Interviewer: The target is an HMA domain-containing protein from Cytophagales: MDKQIKFKTNVKCGACVAGITPAMDNLKAKHWEVDLTSPDRILTVQGEIKPEEIKAALDRSGYKGESI

The starting antibody Fv, numbered sequentially along each chain, is: VH: EVQLVESGGGLVKPGGSLKLSCAASGFTFSSHYMSWVRQTPEKRLEWVATINRDGSLTYYPDSVKGRFTISRDNAKNSLYLQMSSLRSEDTAMYYCARDAFYLRYYRYIDYWGQGTSVTVSS VL: EIVLTQSPALMAASPGEKVTITCSVSLSDDGSAIFWYQQKSETSPKPWIYGTSNLASGVPVRFSGSGSGTSYSLTISSMEAEDAATYYCQQSSDSPQTFGGGTKLEIK

This is the structural model for those sequences.
Amino acid sequence: MDKQIKFKTNVKCGACVAGITPAMDNLKAKHWEVDLTSPDRILTVQGEIKPEEIKAALDRSGYKGESI
Amino acid sequence: EVQLVESGGGLVKPGGSLKLSCAASGFTFSSHYMSWVRQTPEKRLEWVATINRDGSLTYYPDSVKGRFTISRDNAKNSLYLQMSSLRSEDTAMYYCARDAFYLRYYRYIDYWGQGTSVTVSS
Amino acid sequence: EIVLTQSPALMAASPGEKVTITCSVSLSDDGSAIFWYQQKSETSPKPWIYGTSNLASGVPVRFSGSGSGTSYSLTISSMEAEDAATYYCQQSSDSPQTFGGGTKLEIK
Repeated sequence: MDKQIKFKTNVKCGACVAGITPAMDNLKAKHWEVDLTSPDRILTVQGEIKPEEIKAALDRSGYKGESI
Repeated sequence: EVQLVESGGGLVKPGGSLKLSCAASGFTFSSHYMSWVRQTPEKRLEWVATINRDGSLTYYPDSVKGRFTISRDNAKNSLYLQMSSLRSEDTAMYYCARDAFYLRYYRYIDYWGQGTSVTVSS
Repeated sequence: EIVLTQSPALMAASPGEKVTITCSVSLSDDGSAIFWYQQKSETSPKPWIYGTSNLASGVPVRFSGSGSGTSYSLTISSMEAEDAATYYCQQSSDSPQTFGGGTKLEIK
């Protein structure tokens, strides 16, 4: 079972997730999602991706995240 | 065939406690977020709790936060709802729900269990 | 919290009639989607329409969903007796996820 990495984010809506999608897809993770109904807008990433790469992808898209 | 079977409902006095269980079969349980949703006697649907795939994150509305605890045991394909400090407003049919994602960010219910009834009354 | 208002709360339709049930959303965000559930008497709800317009498995093609922004609808092109049920809409665009109050649809 590959690691699941979780980030609190400031992603607010569906358009915001569309905005991070190019950078997130470029990570080549096995899977990722953002639960818009979670209070902290939790991003979950599955695969051999380092947290630093995820944070950089969010930053480049204009969003913030903190690994948890 | 997917099945979700709830149990543990019953009659309880205000301030009491109950633990609901949900047995899952016919799918990879650990691959899904799971939720509890209740239906009041007035037929309104209210989300009650959600747990992610590995159980590391749980979410609750303010109406039950601090009183209800959702948990899962992926080895037993089981979902639980521990309810405490029950109030008359908690009277409802409680459904175990399997969640799925649309477009990676809209979580919705793609399978509902049969429900278990909880009545909180003096 | 986002409030979903369904209209009408109760309606009846004759076989063959077109039925439209609406779901109004109190706050609008780009990219919103609405989910619909069908519940028949004394049974649990079933997924019916997901992502505004996609029919769940086994749902007859006479059903359709549409909408954007603050206004969404479920339509039955030609009412059948088996369509009598309560229909609920749901949003999952913001915490907490919420449901509409339901529309009870009866056959005349």

Designer: Every binding verdict here rests on assessing predicted structures, so both structures and outcomes are computed rather than measured.

Interviewer: Take H:Y59K/H:R104A, where H: and L: mark the heavy and light chains and target residues have no prefix. H:Tyr59 rests against Ser38 and Pro39, while H:Arg104 touches Trp32 and hydrogen-bonds to the backbones of Trp32 and Val34. Would this be a gain or a loss for binding?

Designer: A large predicted loss, so the starting design remains the current lead. No reliable binding arrangement emerges, leaving no contacts to explain the result or separate the substitutions.

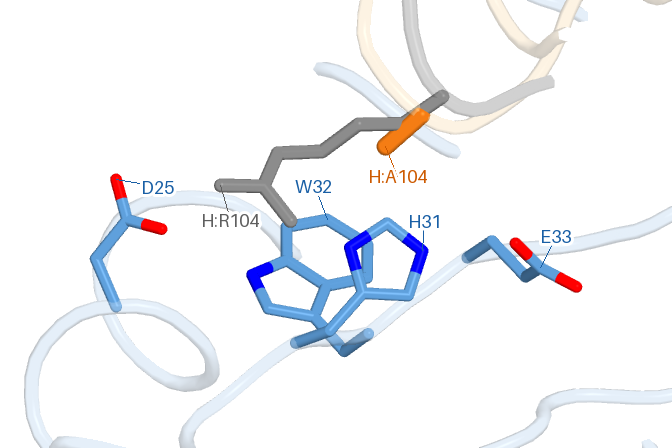
H:R104A is shown with the old side chain gray, the new one orange, and target residues Asp25, His31, Trp32 and Glu33 blue. Throughout, dashed lines are the polar contacts of just the one model drawn; a bond that most other predictions lack is treated as absent in the text.

Interviewer: H:Phe101 lies against Glu33 and Asp35, and L:Gln97 against Thr37. Would H:F101L/L:Q97R hurt the binder's grip?

Designer: Yes, it is predicted to weaken binding. L:Arg97 still meets Thr37, but H:Leu101 reaches only Glu33. H:Arg107 also trades its Thr37 hydrogen bond and Asp35 packing for a salt bridge to Glu33. Poorer coverage of Asp35 may contribute.

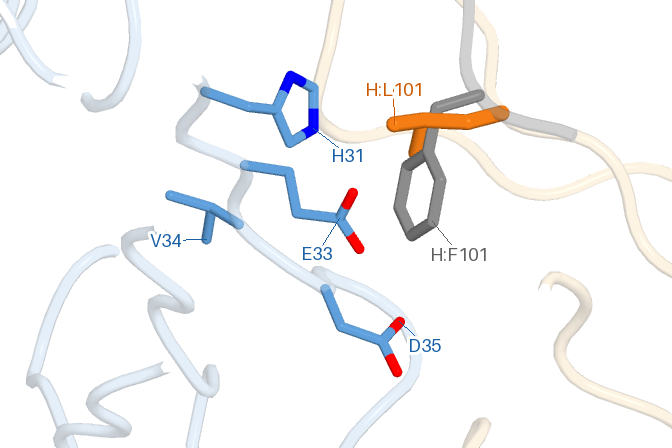
H:F101L is shown beside target residues His31, Glu33, Val34 and Asp35.

Interviewer: L:Ser92 only grazes Leu36 and Thr37. I wonder whether L:S92T makes this a weaker binder.

Designer: Not weaker, just about equivalent in the prediction, and it is not kept. Threonine settles against Thr37, while L:Asp29 loses touch with Cys13, perhaps an even exchange.

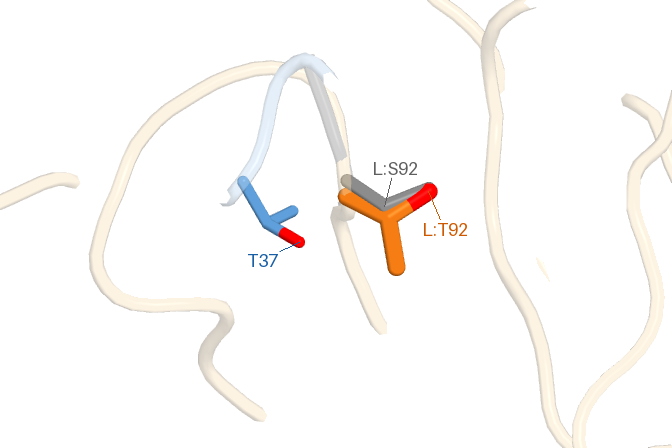
L:S92T is shown beside the target's Thr37.

Interviewer: H:Leu57 touches Lys6, Ile42 and Ile68, while L:Gly31 has no consistent partner. Claim: H:L57I/L:G31D and the current lead bind about equally. True or false?

Designer: False; this design is predicted to bind better and becomes the current lead. H:Ile57 keeps Lys6 and Ile42, L:Asp31 makes no stable contact, and H:Tyr59 gains a hydrogen bond to Asp35, although H:Tyr106 leaves Leu36. Isoleucine branches close to the backbone and might help position H:Tyr59, but either substitution could contribute.

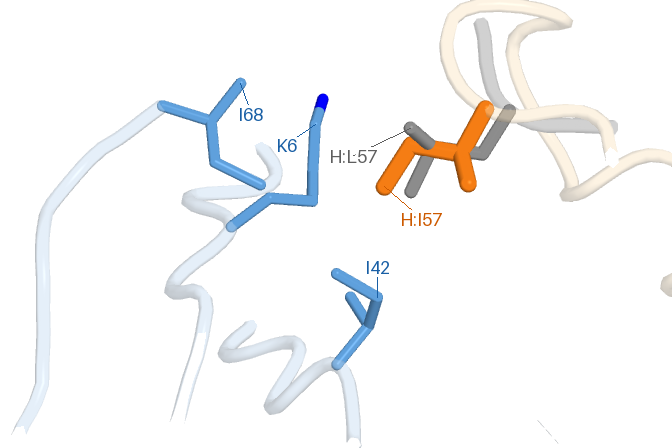
H:L57I is shown with target residues Lys6, Ile42 and Ile68.

Interviewer: With H:Ile57 now against Lys6 and Ile42, would H:I57M be a gain or a loss?

Designer: A predicted loss. Methionine touches Ile42 and Ile68 but leaves Lys6, and the bond from H:Tyr59 to Asp35 disappears, though H:Tyr106 regains Leu36. A compact, branched side chain seems to support this part of CDR-H2 better than a long, flexible one.

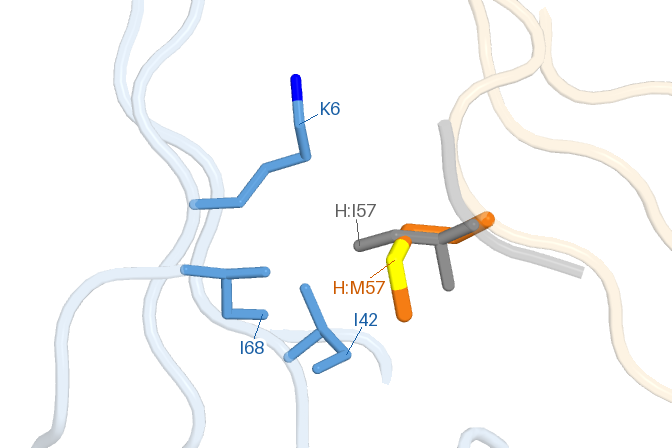
H:I57M is shown with target residues Lys6, Ile42 and Ile68.

Interviewer: In CDR-H3, H:Tyr105 sits against Gly14, Val17 and Leu36. Would H:Y105R hurt the grip?

Designer: No, it is expected to improve it, and this becomes the current lead. Arginine keeps those contacts and adds a hydrogen bond to the Gly14 backbone, while H:Tyr106 returns to Leu36. Its hydrocarbon stem probably replaces the ring's packing while its polar tip engages the target helix.

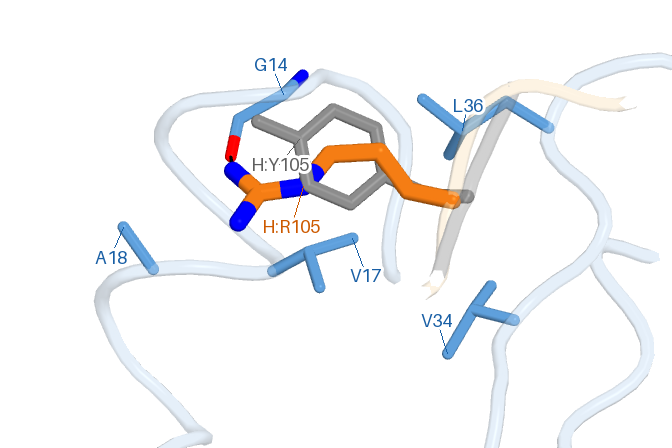
H:Y105R is shown among target residues Gly14, Val17, Ala18, Val34 and Leu36.

Interviewer: H:Ile57 contacts Lys6 and Ile42, and H:Tyr59 hydrogen-bonds to Asp35 while lying against Ser38 and Pro39. Can you tell me whether H:I57T/H:Y59F makes a weaker binder?

Designer: Yes, a weaker one by prediction. Threonine only brushes Lys6 and Ile42. Phenylalanine keeps the ring contacts but has no hydroxyl to offer Asp35. Either loss could account for the result.

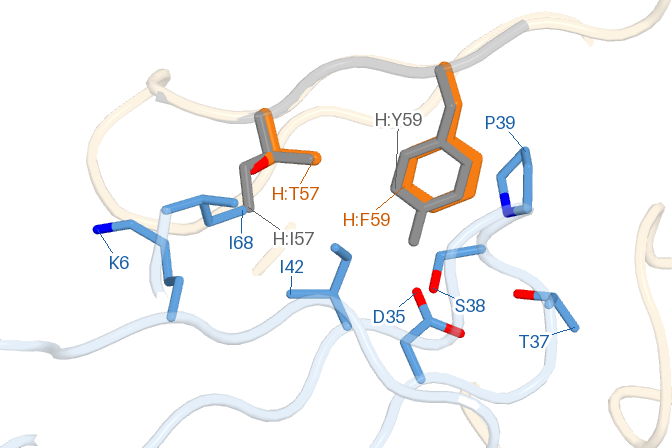
H:I57T/H:Y59F is shown with target residues Lys6, Asp35, Thr37, Ser38, Pro39, Ile42 and Ile68.

Interviewer: H:Tyr33 hydrogen-bonds to Glu33 and Thr44. H:Arg104 touches Trp32 and Glu33 and bonds to the Trp32 and Val34 backbones. Claim: H:Y33H/H:R104N binds about as well as the current lead. True or false?

Designer: False; modelled binding improves, making this the current lead. H:Asn104 preserves the backbone bonds and Trp32 contact, H:His33 merely skims Glu33 and Asp35, and H:Tyr59 gains contact with Thr37. Pairing with this target strand apparently does not require arginine's length or charge. The contacts do not clearly explain the gain, and neither substitution can take sole credit.

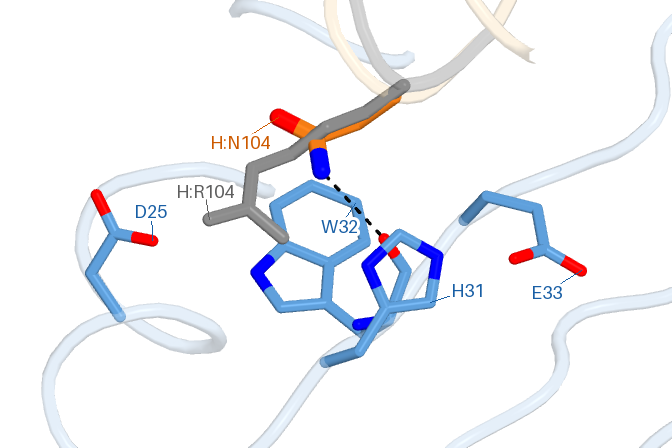
H:R104N is shown beside target residues Asp25, His31, Trp32 and Glu33.

Interviewer: H:Arg105 lies along Gly14, Val17 and Leu36 and bonds to the Gly14 backbone. Is H:R105H a gain or a loss?

Designer: A computed loss. Histidine touches the same residues but lacks the hydrogen bond, plausibly because it is too short. H:Tyr106 also loses Leu36, suggesting that the effect spreads along the loop.

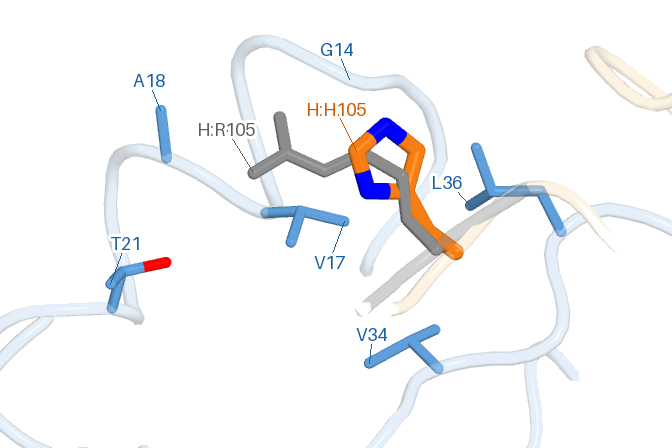
H:R105H is shown among target residues Gly14, Val17, Ala18, Thr21, Val34 and Leu36.

Interviewer: In the current lead, L:Asp31 rests against Gly14 and Ala15. Would L:D31M loosen the grip?

Designer: No, predicted binding holds steady, and aspartate stays. Methionine makes the same contacts, which suggests that this CDR-L1 position does not need a negative charge.

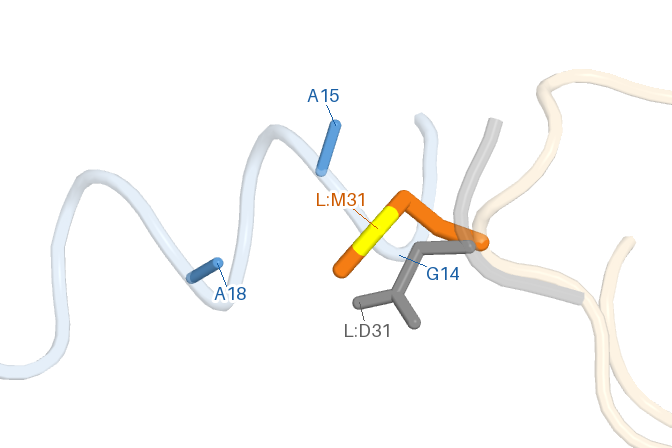
L:D31M is shown beside target residues Gly14, Ala15 and Ala18.

Interviewer: H:Tyr106 leans on Leu36, and L:Gln97 on Thr37. I wonder whether H:Y106V/L:Q97T weakens the binder.

Designer: Yes, it is predicted to be far weaker. Valine finds no lasting contact, and threonine hardly reaches Thr37. L:Asp31 also leaves the helix, and L:Ser95 loses its backbone bond to Leu36. Together, the shorter side chains probably leave this target loop poorly supported.

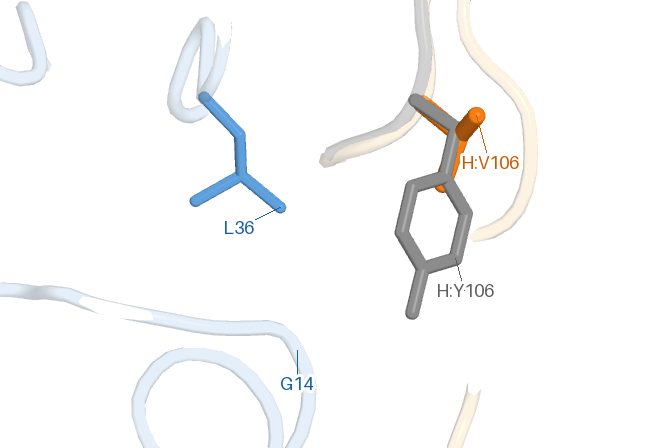
H:Y106V is shown with target residues Gly14 and Leu36.

Interviewer: H:Ile57 meets Lys6 and Ile42, and H:Phe101 covers Glu33 and Asp35. Claim: H:I57M/H:F101L and the current lead bind about equally. True or false?

Designer: False; predicted binding is far worse. Methionine touches only Ile68, leucine only Glu33, and H:Tyr59 loses its Asp35 bond and Thr37 contact. Methionine is already unfavorable alone in an earlier design, and removing the ring beside Asp35 may compound that.

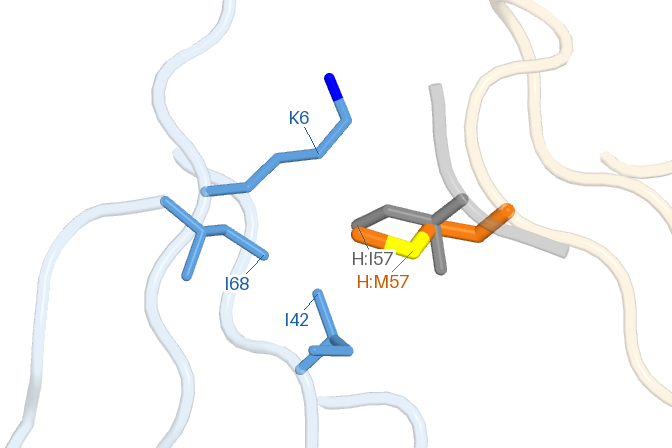
H:I57M is shown near target residues Lys6, Ile42 and Ile68.

Interviewer: H:Tyr106 contacts Leu36, while L:Ser95 touches Thr37 and bonds to the Leu36 and Thr37 backbones. Would H:Y106M/L:S95H be a gain or a loss?

Designer: A loss, as modelled. Methionine has no steady partner. Histidine keeps Thr37 and adds Pro39 but gives up the Leu36 bond. Although H:Arg105 gains a backbone bond to Leu36, that apparently does not make up for what is lost there.

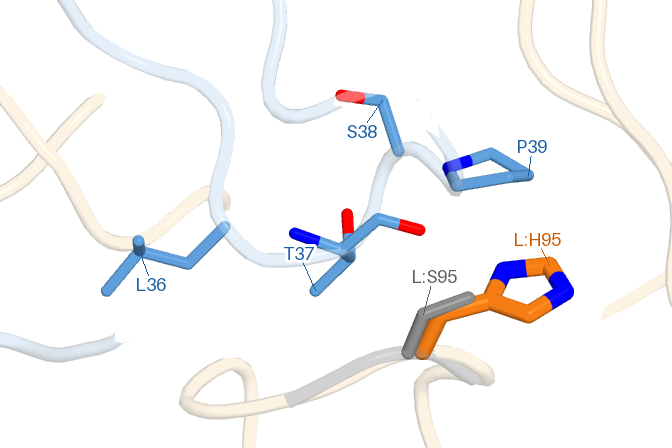
L:S95H is shown along target residues Leu36, Thr37, Ser38 and Pro39.

Interviewer: H:Phe101 sits over Glu33 and Asp35, and L:Asp94 forms a salt bridge with Arg41. Would H:F101H/L:D94H hurt the grip?

Designer: Yes, it is expected to weaken binding greatly. H:His101 retains only Glu33, and L:His94 just brushes Leu36 and Thr37. Losing the charge pair is a likely cause, though reduced packing over Asp35 may share responsibility.

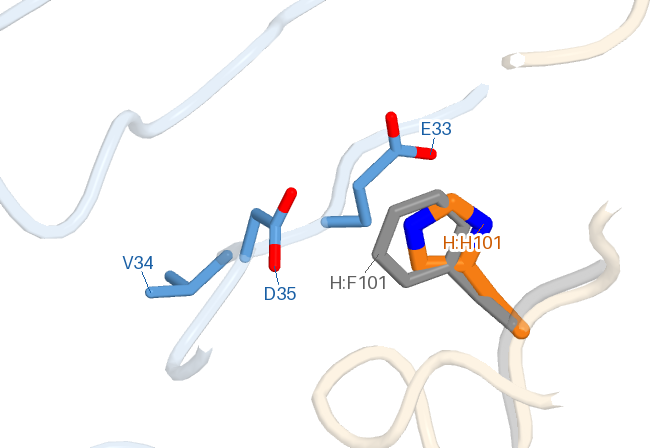
H:F101H is shown beside target residues Glu33, Val34 and Asp35.

Interviewer: H:Asp54 forms a salt bridge with Lys6, and L:Asp31 touches Gly14 and Ala15. Might H:D54E/L:D31M make a weaker binder?

Designer: Not weaker, just about equivalent by prediction, so the current lead stands. Glutamate preserves the salt bridge and lies against Gln4 and Lys6, while methionine has no persistent contact this time. Either acidic side chain seems able to serve Lys6.

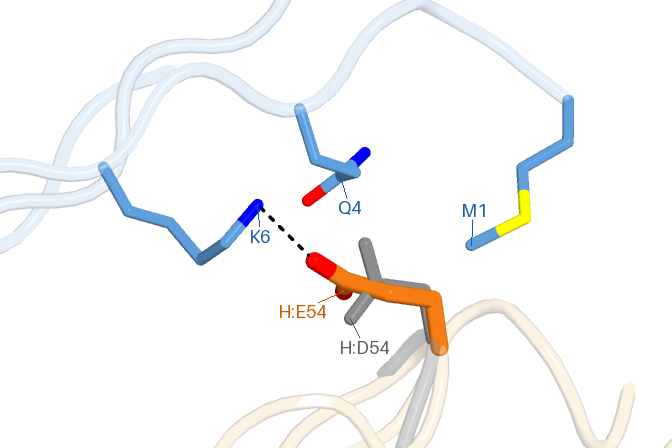
H:D54E is shown with target residues Met1, Gln4 and Lys6.

Interviewer: L:Ser92 still makes only faint contact with Leu36 and Thr37. Claim: L:S92M leaves binding about the same. True or false?

Designer: False; computed binding is worse. Methionine reaches Thr37, but L:Ser95 loses its Leu36 backbone bond and L:Asp31 loses Ala15. Since threonine is tolerated in the starting design, the greater bulk may be displacing neighbors.

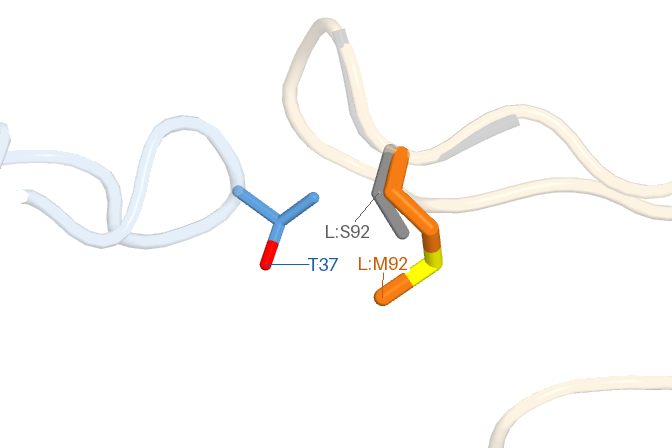
L:S92M is shown beside the target's Thr37.

Interviewer: H:R105Y/L:D31G restores two starting residues. H:Arg105 bonds to the Gly14 backbone and touches Gly14, Val17 and Leu36, while L:Asp31 meets Gly14 and Ala15. A gain or a loss?

Designer: A predicted loss. Tyrosine now lies against Cys13, Ile20, Trp32 and Leu36 and hydrogen-bonds to Ile20 and Thr21, while glycine scarcely reaches Cys16. The new contacts apparently cannot offset leaving Gly14 and Ala15, with H:Tyr59 also losing Thr37 and L:Ser95 its Leu36 bond.

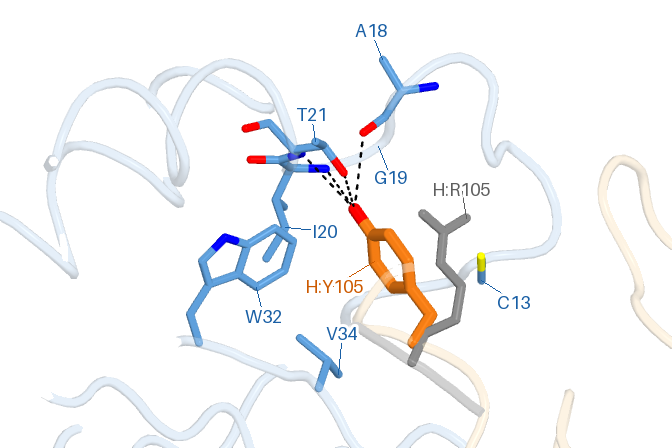
H:R105Y is shown among target residues Cys13, Ala18, Gly19, Ile20, Thr21, Trp32 and Val34.

Interviewer: H:Tyr59 bonds to Asp35 and spans Thr37, Ser38 and Pro39, while H:Tyr106 touches Leu36. Would H:Y59K/H:Y106W hurt the grip?

Designer: Yes, predicted binding weakens. Lysine forms a salt bridge with Asp35, bonds to Thr37 and touches Ser38, but leaves Pro39. Tryptophan meets Gly14 instead of Leu36, and L:Ser95 loses its Leu36 bond. The tyrosines' fit around this loop may matter more than an added charge pair.

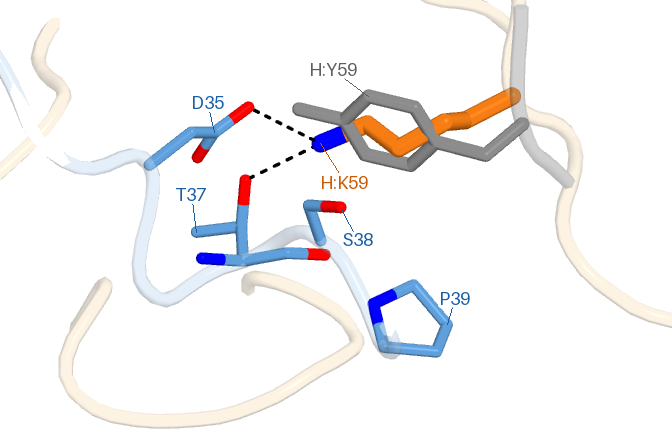
H:Y59K is shown along target residues Asp35, Thr37, Ser38 and Pro39.

Interviewer: Which design comes out best overall?

Designer: The one carrying H:Y33H/H:L57I/H:R104N/H:Y105R/L:G31D. It is predicted to bind far better than the start, with a confidently modelled interface. Its sequence is: VH: EVQLVESGGGLVKPGGSLKLSCAASGFTFSSHHMSWVRQTPEKRLEWVATINRDGSITYYPDSVKGRFTISRDNAKNSLYLQMSSLRSEDTAMYYCARDAFYLNRYRYIDYWGQGTSVTVSS VL: EIVLTQSPALMAASPGEKVTITCSVSLSDDDSAIFWYQQKSETSPKPWIYGTSNLASGVPVRFSGSGSGTSYSLTISSMEAEDAATYYCQQSSDSPQTFGGGTKLEIK

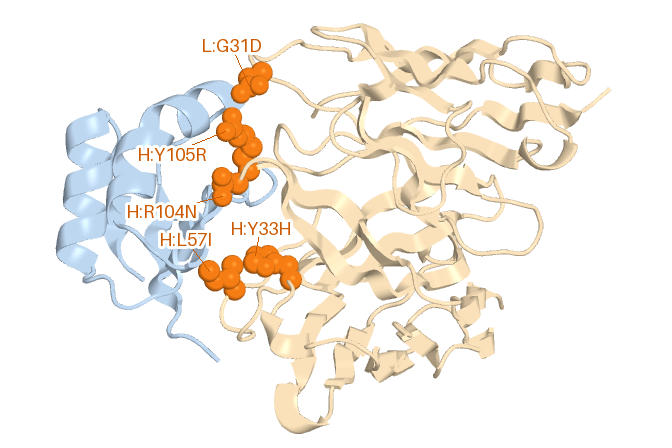
The whole final complex is shown with the target pale blue, the binder pale orange, and side chains that differ from the start as orange spheres.

Interviewer: What does this target want from a binder?

Designer: The predictions favor a close fit along Glu33 to Pro39. That means aromatic rings at H:Phe101 over Glu33 and Asp35, H:Tyr106 against Leu36, and H:Tyr59 along the loop with its hydroxyl on Asp35. Polar L:Ser95 and L:Gln97 support Thr37, and H:Asn104 suffices for backbone bonds to the Trp32 to Val34 strand.

Around that core, the favored designs match charges, with an acid at H:54 for Lys6, L:Asp94 for Arg41, H:Arg53 for Glu33 and H:Arg107 for Asp35. They place branched, hydrophobic H:Ile57 against Lys6 and Ile42, and a long hydrogen-bond donor, H:Arg105, at Gly14. L:31 accepts aspartate or methionine.

The predictions disfavor methionine at H:57 or L:92, and histidine or tyrosine at H:105. Designs replacing H:Tyr59, H:Phe101, H:Tyr106, L:Asp94, L:Ser95 or L:Gln97 also fare worse, though that evidence comes from paired substitutions, so each position's share remains uncertain.